Engineer: How does an antibody grip a site where exposed loop backbone, which needs hydrogen-bond partners, lies right beside greasy side chains? The target is a thioredoxin domain-containing protein.

Its sequence is: MKKMTLLSANWCGPCGVIKENIVRNEYEVEVIDIDKDHQAAREFGIRGIPTLVVFDNDRPELITGTHNILNKMKEVSNAKTA

The starting antibody Fv is: VH: EVQLVESGGGLVQPGRSLRLSCAASGFTFSDSALHWARQVPGKGLEWVSGIDLRIDKTEYADSVKGRFAMSRDNAKNSLYLEMNSLRTEDTALYYCAKGLGGYNYDGVNAMDVWGQGTTVTVSS VL: DIQMTQSPSSLSASVGDRVTITCRASQSVYNLLSWYQQKPGKAPKLLINSANKLQSGVPPWFSGSGSGTDFTLTISSLQPEDFATYYCQQQFEPPYTFGQGTKVEIK

This is the structural model for those sequences.
Amino acid sequence: MKKMTLLSANWCGPCGVIKENIVRNEYEVEVIDIDKDHQAAREFGIRGIPTLVVFDNDRPELITGTHNILNKMKEVSNAKTA
Amino acid sequence: EVQLVESGGGLVQPGRSLRLSCAASGFTFSDSALHWARQVPGKGLEWVSGIDLRIDKTEYADSVKGRFAMSRDNAKNSLYLEMNSLRTEDTALYYCAKGLGGYNYDGVNAMDVWGQGTTVTVSS
Amino acid sequence: DIQMTQSPSSLSASVGDRVTITCRASQSVYNLLSWYQQKPGKAPKLLINSANKLQSGVPPWFSGSGSGTDFTLTISSLQPEDFATYYCQQQFEPPYTFGQGTKVEIK
């Protein structure tokens, strides 16, 4: 089962765009604020935001940047409904 | 001081291959994104390819996809562009450029430091 | 691919003039648009990132605005050193395409 987690911050304008997209499309995405949860950034080894973590079984995939994240969320969500 | 120095340009015949090098200094190479762009003298800029070295993600313009390949040597802080099956329309000044640093991944697609370029001429 | 269309292709202006250059994307790039200045024989210089974020060391008479598909670079009071060609570039999706450029000439 694929799980999606968005690593974000309030100062990140593009993160706001992605969050609005999640709400509009009702995507199943956990949203983490890295300023409130510093452990999450270290745990996933991220070096920037926005980052989407897609976990499928035992191997996480990191998707970086607004364009790639919007496409990946759509891809994963469409596969769930197929 | 952030610095990028391109080399490896020259005159080659159509159908041949050439490898460009981009030697980087003054920043943490493996934490960055690098791009190749090109410009025909007197004409506009064209994005060629880019790599986010933090995640090994590569992208290529359609005009070069399948013919050009990037590789890197972290020990030498160097990015390479392998150009195969060269065409006359690949003739240009080739720049290496560094994406903006910092925590914003969308910023890495804007190029804040450029090298001086190396000229590639593809002619019979 | 996202097409970036600049206008005008060239212009002539006097020192002190307000100059505006527009850039239109064929689809939304949100605020992910950069502007570059290029002088003859030199590499491009990044002026503005993310539509309106002025880079360090760039004169304060440069500004950027816009979002979605329509973007503007403004030079509020043209200086002699601003003679150059200006490019927009979308930062949203690869290929990260440039506009065709706008040449600004000082009268």

Analyst: Every structure and outcome here is inferred from computational predictions, not measured. Numbering runs sequentially along each chain. At the start, the heavy-chain CDR-H3 loop lies against target R47 to I49 and T64 to T66, while light-chain residues meet target V17, H67 and L70.

Engineer: The first step pairs heavy-chain D to N at position 106 with light-chain L to S at position 32. The aspartate hydrogen-bonds to target T66 and rests against P14 and G65; the leucine grazes P14 and T66. How would these mutations change the interaction?

Analyst: They would weaken it greatly, by prediction, leaving no reliable pose. The T66 bonds may need a charged acceptor, but either mutation could be responsible.

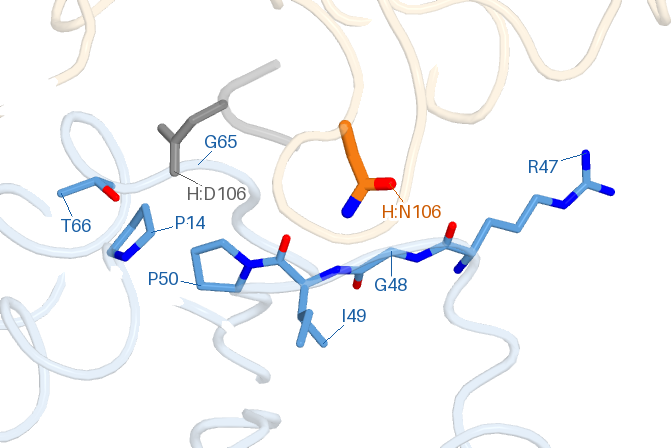
Heavy-chain D to N at position 106, overlaid on the earlier pose near target P14 and T66, with the old side chain gray, the new orange and target residues blue. Only one of the repeated predictions is pictured each time, with dashes for its possible hydrogen bonds; some don't hold up in repeat predictions, and the text doesn't count them.

Engineer: Take heavy-chain G to E at position 101 and Y to N at position 105. The glycine has no stable contact; the tyrosine touches target R47, G48, I49 and T64, with a backbone hydrogen bond to I49. Gain or loss?

Analyst: A predicted gain, and both enter the running best. Heavy-chain N105 keeps the I49 bond and adds hydrogen bonds to target T51 and the backbone of G48 and P50. Heavy-chain E101 finds no steady partner, so those bonds are the likelier cause, though this step cannot separate the two.

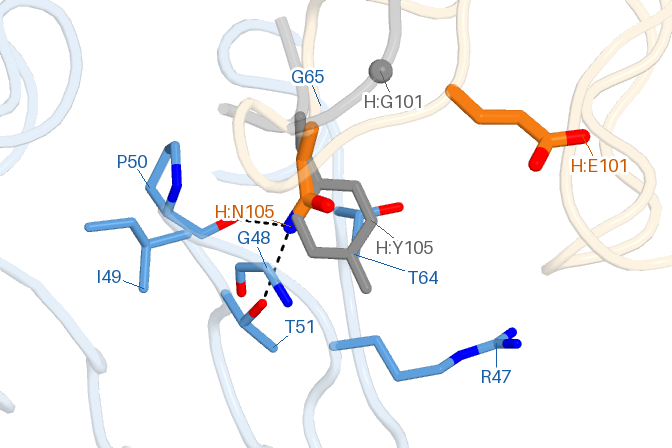
Heavy-chain Y to N at position 105 and G to E at position 101, with target G48 to T51.

Engineer: Heavy-chain I55, in CDR-H2, only brushes target T64. Describe how the variant with I to M at position 55 binds compared with the running best.

Analyst: It is predicted to bind more tightly, and is carried forward. Methionine settles against target I63 and T64, probably because its longer, flexible side chain reaches farther.

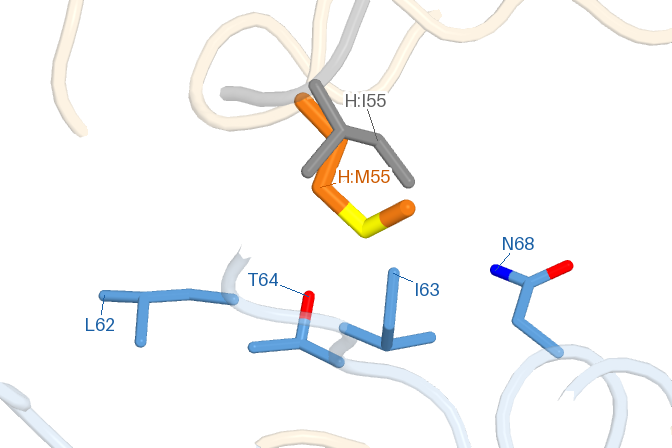
Heavy-chain I to M at position 55, with target I63 and T64.

Engineer: How would heavy-chain R to K at position 54, with N to H at position 105, change the interaction? The arginine skims target T64; the asparagine bonds to G48 through T51.

Analyst: They would weaken it in the model. The lysine sits near the like charge of target R47, and histidine loses the P50 and T51 bonds. Either could outweigh a new hydrogen bond from heavy-chain K57 to target N68.

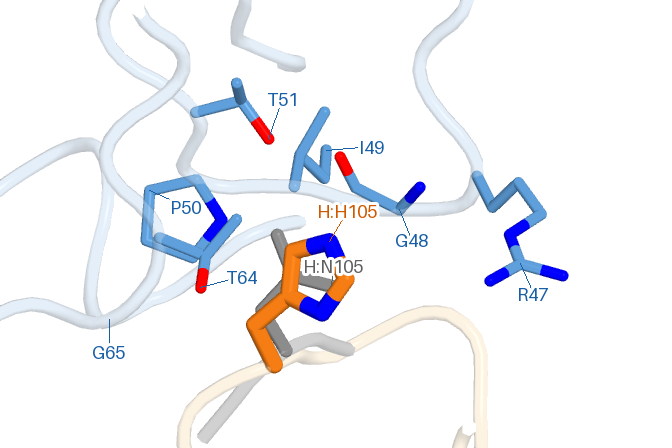
Heavy-chain N to H at position 105, with target G48, P50 and T51.

Engineer: Would heavy-chain N to Y at position 105 alone, swapping that hydrogen-bonding asparagine for the original residue, be a gain or a loss?

Analyst: A large predicted loss, with no dependable pose. Heavy-chain E101 is still present, so the asparagine itself matters, presumably through its hydrogen bonds.

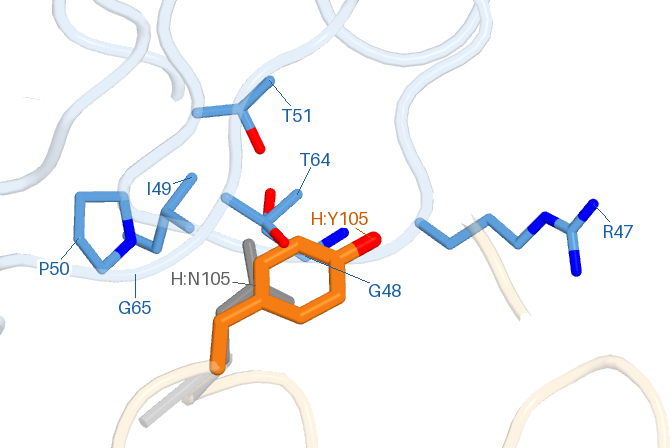
Heavy-chain N to Y at position 105, with target R47 to T51.

Engineer: Light-chain Y30, in CDR-L1, leans on target V17. How does binding compare after Y to F at position 30?

Analyst: It is predicted to be about the same, so the running best keeps tyrosine. Phenylalanine also meets V17, suggesting the hydroxyl adds little.

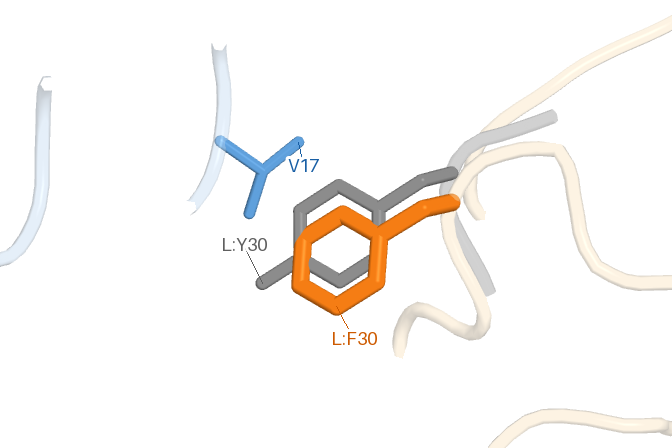
Light-chain Y to F at position 30, with target V17.

Engineer: Light-chain F92, in CDR-L3, lies against target T66 and L70. What would F to H at position 92 do to the interaction?

Analyst: It would be expected to weaken it sharply. No trustworthy pose emerges, but a smaller, polar ring plausibly makes a poor partner for the target's leucine.

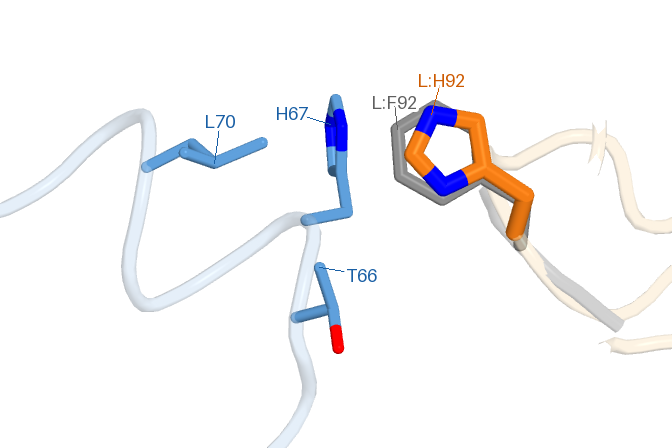
Light-chain F to H at position 92, with target T66, H67 and L70.

Engineer: Nearby, light-chain P94 touches target H67. Is P to T at position 94 a gain or a loss?

Analyst: A computed loss. Threonine makes no lasting target contact, and removing proline's ring may also loosen the loop.

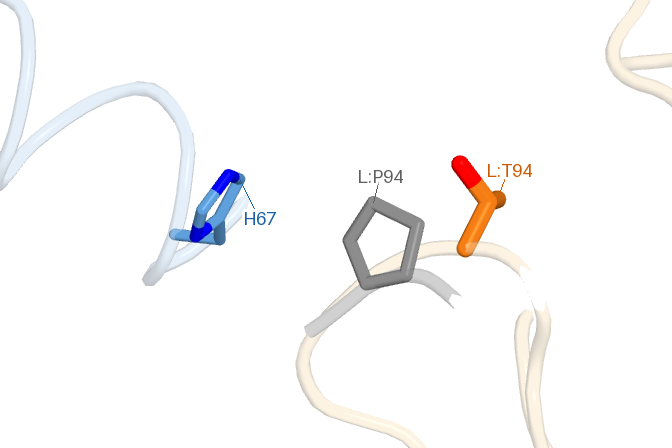
Light-chain P to T at position 94, with target H67.

Engineer: Describe binding with light-chain P to Q at position 94, replacing the same proline beside target H67.

Analyst: It is modelled as weaker than the running best. Glutamine also misses H67, and heavy-chain M55 slips off target T64. Neither polar replacement seems to reproduce proline's shape.

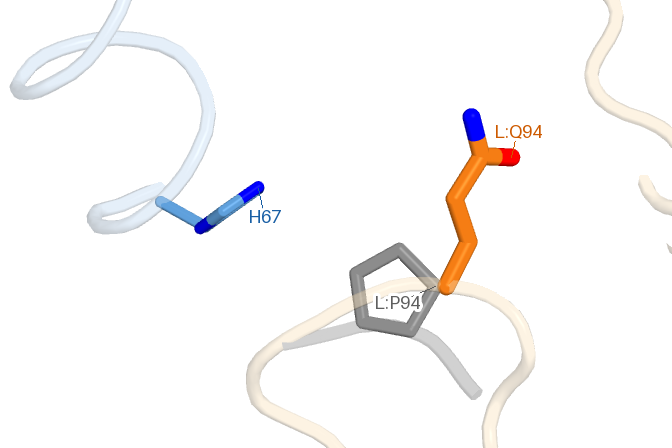
Light-chain P to Q at position 94, with target H67.

Engineer: How would heavy-chain Y to F at position 103, plus N to Y at position 105, alter the interaction? Y103 contacts target W11, I34 and R47 to I49, while the asparagine bonds to G48 through T51.

Analyst: They would weaken it severely, with no credible pose predicted. Tyrosine at 105 does that alone, so this says little about the phenylalanine.

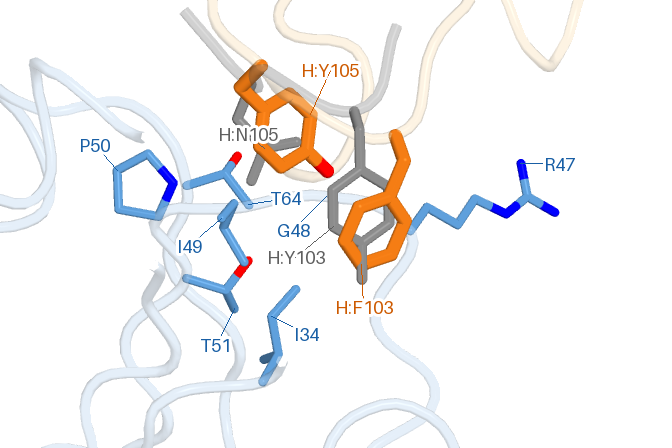
Heavy-chain Y to F at position 103 and N to Y at position 105, with target I34 and R47 to T51.

Engineer: Consider heavy-chain N to T at position 105 and D to G at position 106, replacing the hydrogen-bond partners of target G48 through T51 and of T66. Gain or loss?

Analyst: A large predicted loss, without a settled pose. Threonine may be too short for asparagine's bonds, and glycine has no side chain to offer T66, but their effects cannot be separated.

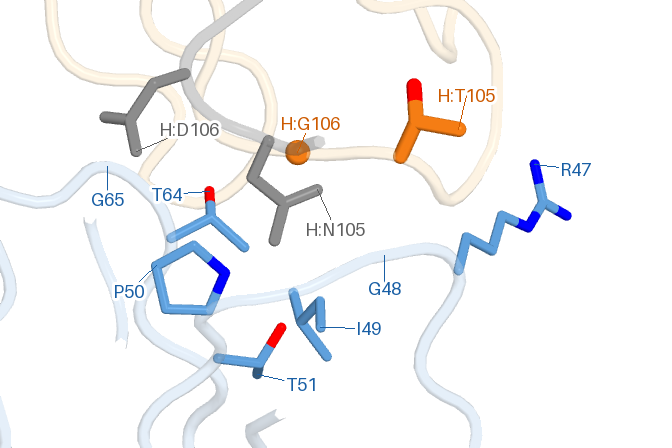
Heavy-chain N to T at position 105 and D to G at position 106, overlaid on the earlier pose near target G48 to T51.

Engineer: How does the variant with light-chain Y to K at position 30 bind, given that the tyrosine rests on target V17?

Analyst: Far more weakly than the running best, by prediction, and it cannot be placed with confidence. Since phenylalanine is tolerated, this hydrophobic patch probably prefers a ring to a charge.

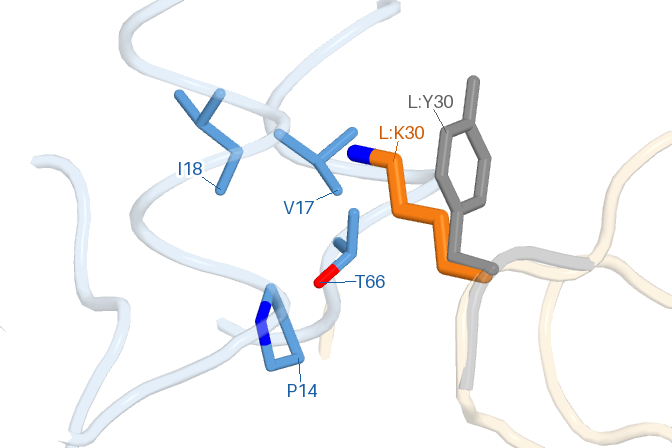
Light-chain Y to K at position 30, overlaid on the earlier pose near target P14, V17 and I18.

Engineer: Heavy-chain N104 makes only glancing contact with target I49. How would N to V at position 104 change the interaction?

Analyst: It would strengthen it in the model, giving a new running best. Valine nestles against target W11, C12 and P14, and light-chain Y30 regains contact with target L70. A compact hydrophobic side chain likely suits that nonpolar surface better than an amide.

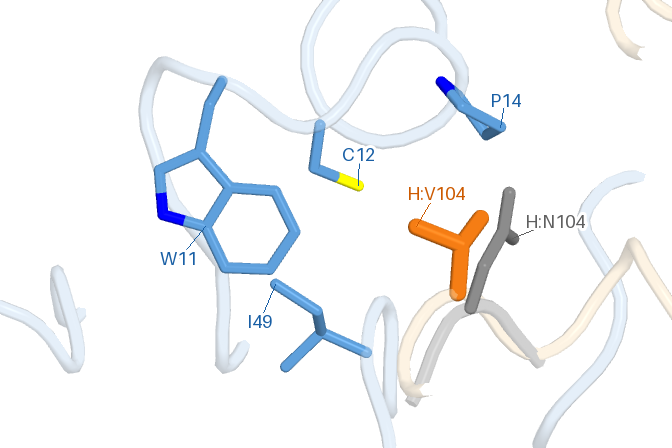
Heavy-chain N to V at position 104, with target W11, C12 and P14.

Engineer: Would heavy-chain Y to F at position 103, by itself, be a gain or a loss? The tyrosine still covers target W11, I34 and R47 to I49.

Analyst: Neither, as predicted, so tyrosine stays. Phenylalanine keeps those contacts and the backbone bond to I49, although light-chain Y30 loses target L70. The hydroxyl appears dispensable.

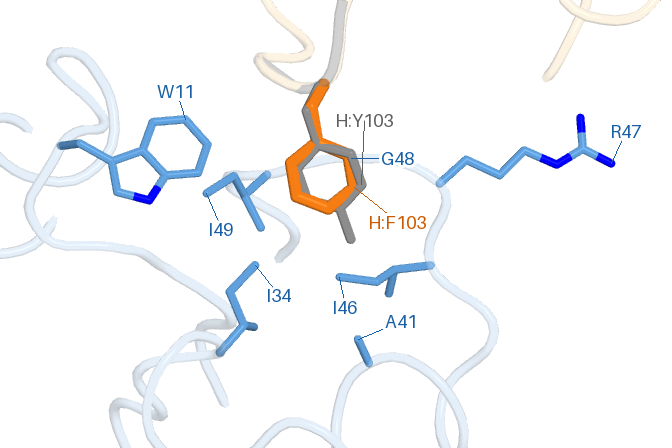
Heavy-chain Y to F at position 103, with target W11, I34 and I49.

Engineer: With valine now next door, describe binding after heavy-chain N to Y at position 105. The asparagine still bonds to target G48 through T51.

Analyst: It is predicted to be far weaker than the running best. Tyrosine retains the G48 and I49 bonds but lacks those to P50 and T51. Histidine loses the same pair, which suggests those two bonds matter.

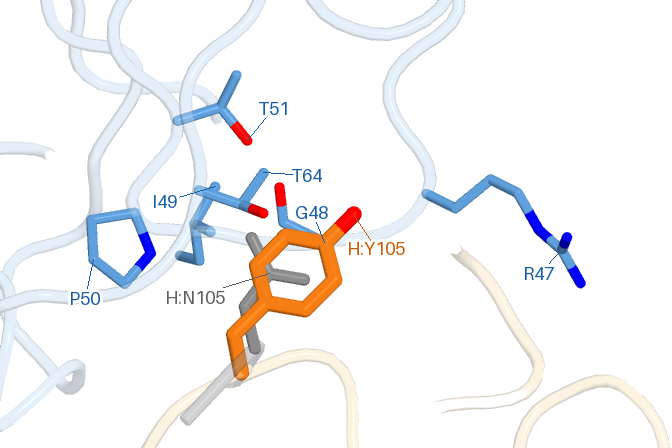
Heavy-chain N to Y at position 105, with target G48 to T51 and T64.

Engineer: Suppose that mutation, heavy-chain N to Y at position 105, comes with light-chain P to G at position 94. The proline now has no steady target contact. How would the interaction change?

Analyst: It would be expected to weaken greatly. The bonds to target P50 and T51 vanish again, and heavy-chain Y103 loses target W11. Glycine makes no stable contact, and its share is unclear.

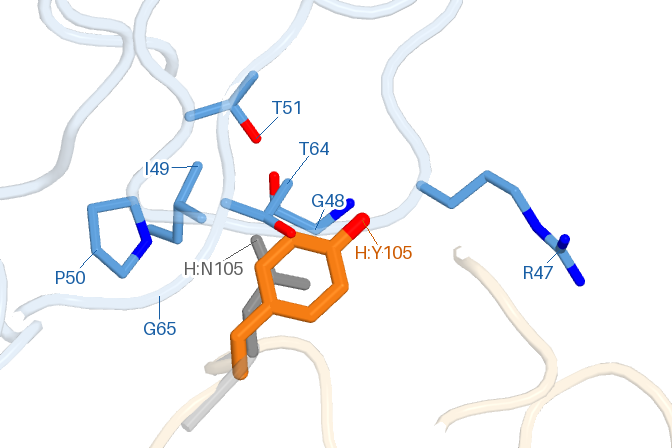
Heavy-chain N to Y at position 105, with target R47 to T51 and G65.

Engineer: Is heavy-chain Y to I at position 103 a gain or a loss? It removes the ring lying across target W11, I34 and R47 to I49.

Analyst: Neither, in the prediction, and the running best stands. Isoleucine keeps only the W11 contact and the backbone bond to I49. The contacts do not explain why losing so much packing costs so little.

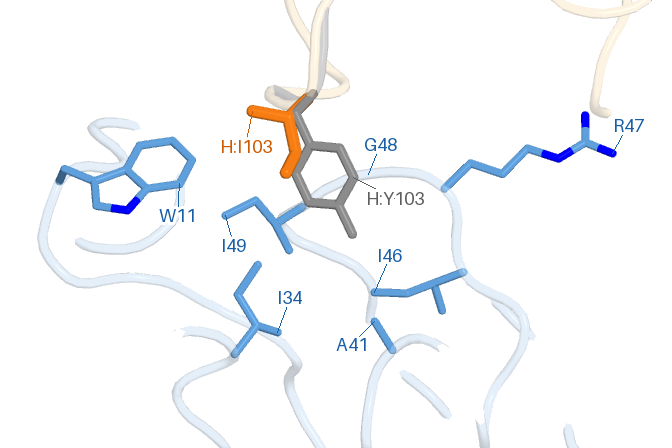
Heavy-chain Y to I at position 103, with target W11, I34 and I49.

Engineer: Which design comes out best overall?

Analyst: The one carrying heavy-chain M55, E101, V104 and N105. Its predicted binding is far better than the starting design's, with moderate confidence in the interface.

Its sequence is: VH: EVQLVESGGGLVQPGRSLRLSCAASGFTFSDSALHWARQVPGKGLEWVSGIDLRMDKTEYADSVKGRFAMSRDNAKNSLYLEMNSLRTEDTALYYCAKGLEGYVNDGVNAMDVWGQGTTVTVSS VL: DIQMTQSPSSLSASVGDRVTITCRASQSVYNLLSWYQQKPGKAPKLLINSANKLQSGVPPWFSGSGSGTDFTLTISSLQPEDFATYYCQQQFEPPYTFGQGTKVEIK

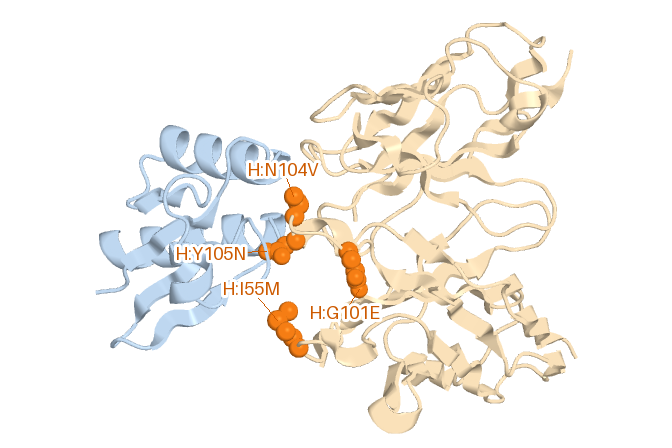
The whole final complex, with the target pale blue, the binder pale orange and side chains that differ from the start as orange spheres.

Engineer: What does this target want from a binder?

Analyst: The predictions favor a CDR-H3 that combines hydrogen bonding with hydrophobic packing. Heavy-chain N105 offers a short amide to target G48 through T51, and heavy-chain V104 covers target W11, C12 and P14. Heavy-chain 103 accepts tyrosine, phenylalanine or isoleucine, each touching target W11 and bonding to the I49 backbone. Heavy-chain D106 looks worth keeping for target T66, though it is never changed alone. Outside that loop, heavy-chain 55 favors methionine over isoleucine, although its contacts do not persist in the final model, and heavy-chain D31 forms an untested salt bridge with target R47.

On the light-chain side, the predictions favor an aromatic ring at 30, phenylalanine at 92 and proline at 94. They argue against charged or more polar replacements at those positions, and against bulky rings at heavy-chain 105.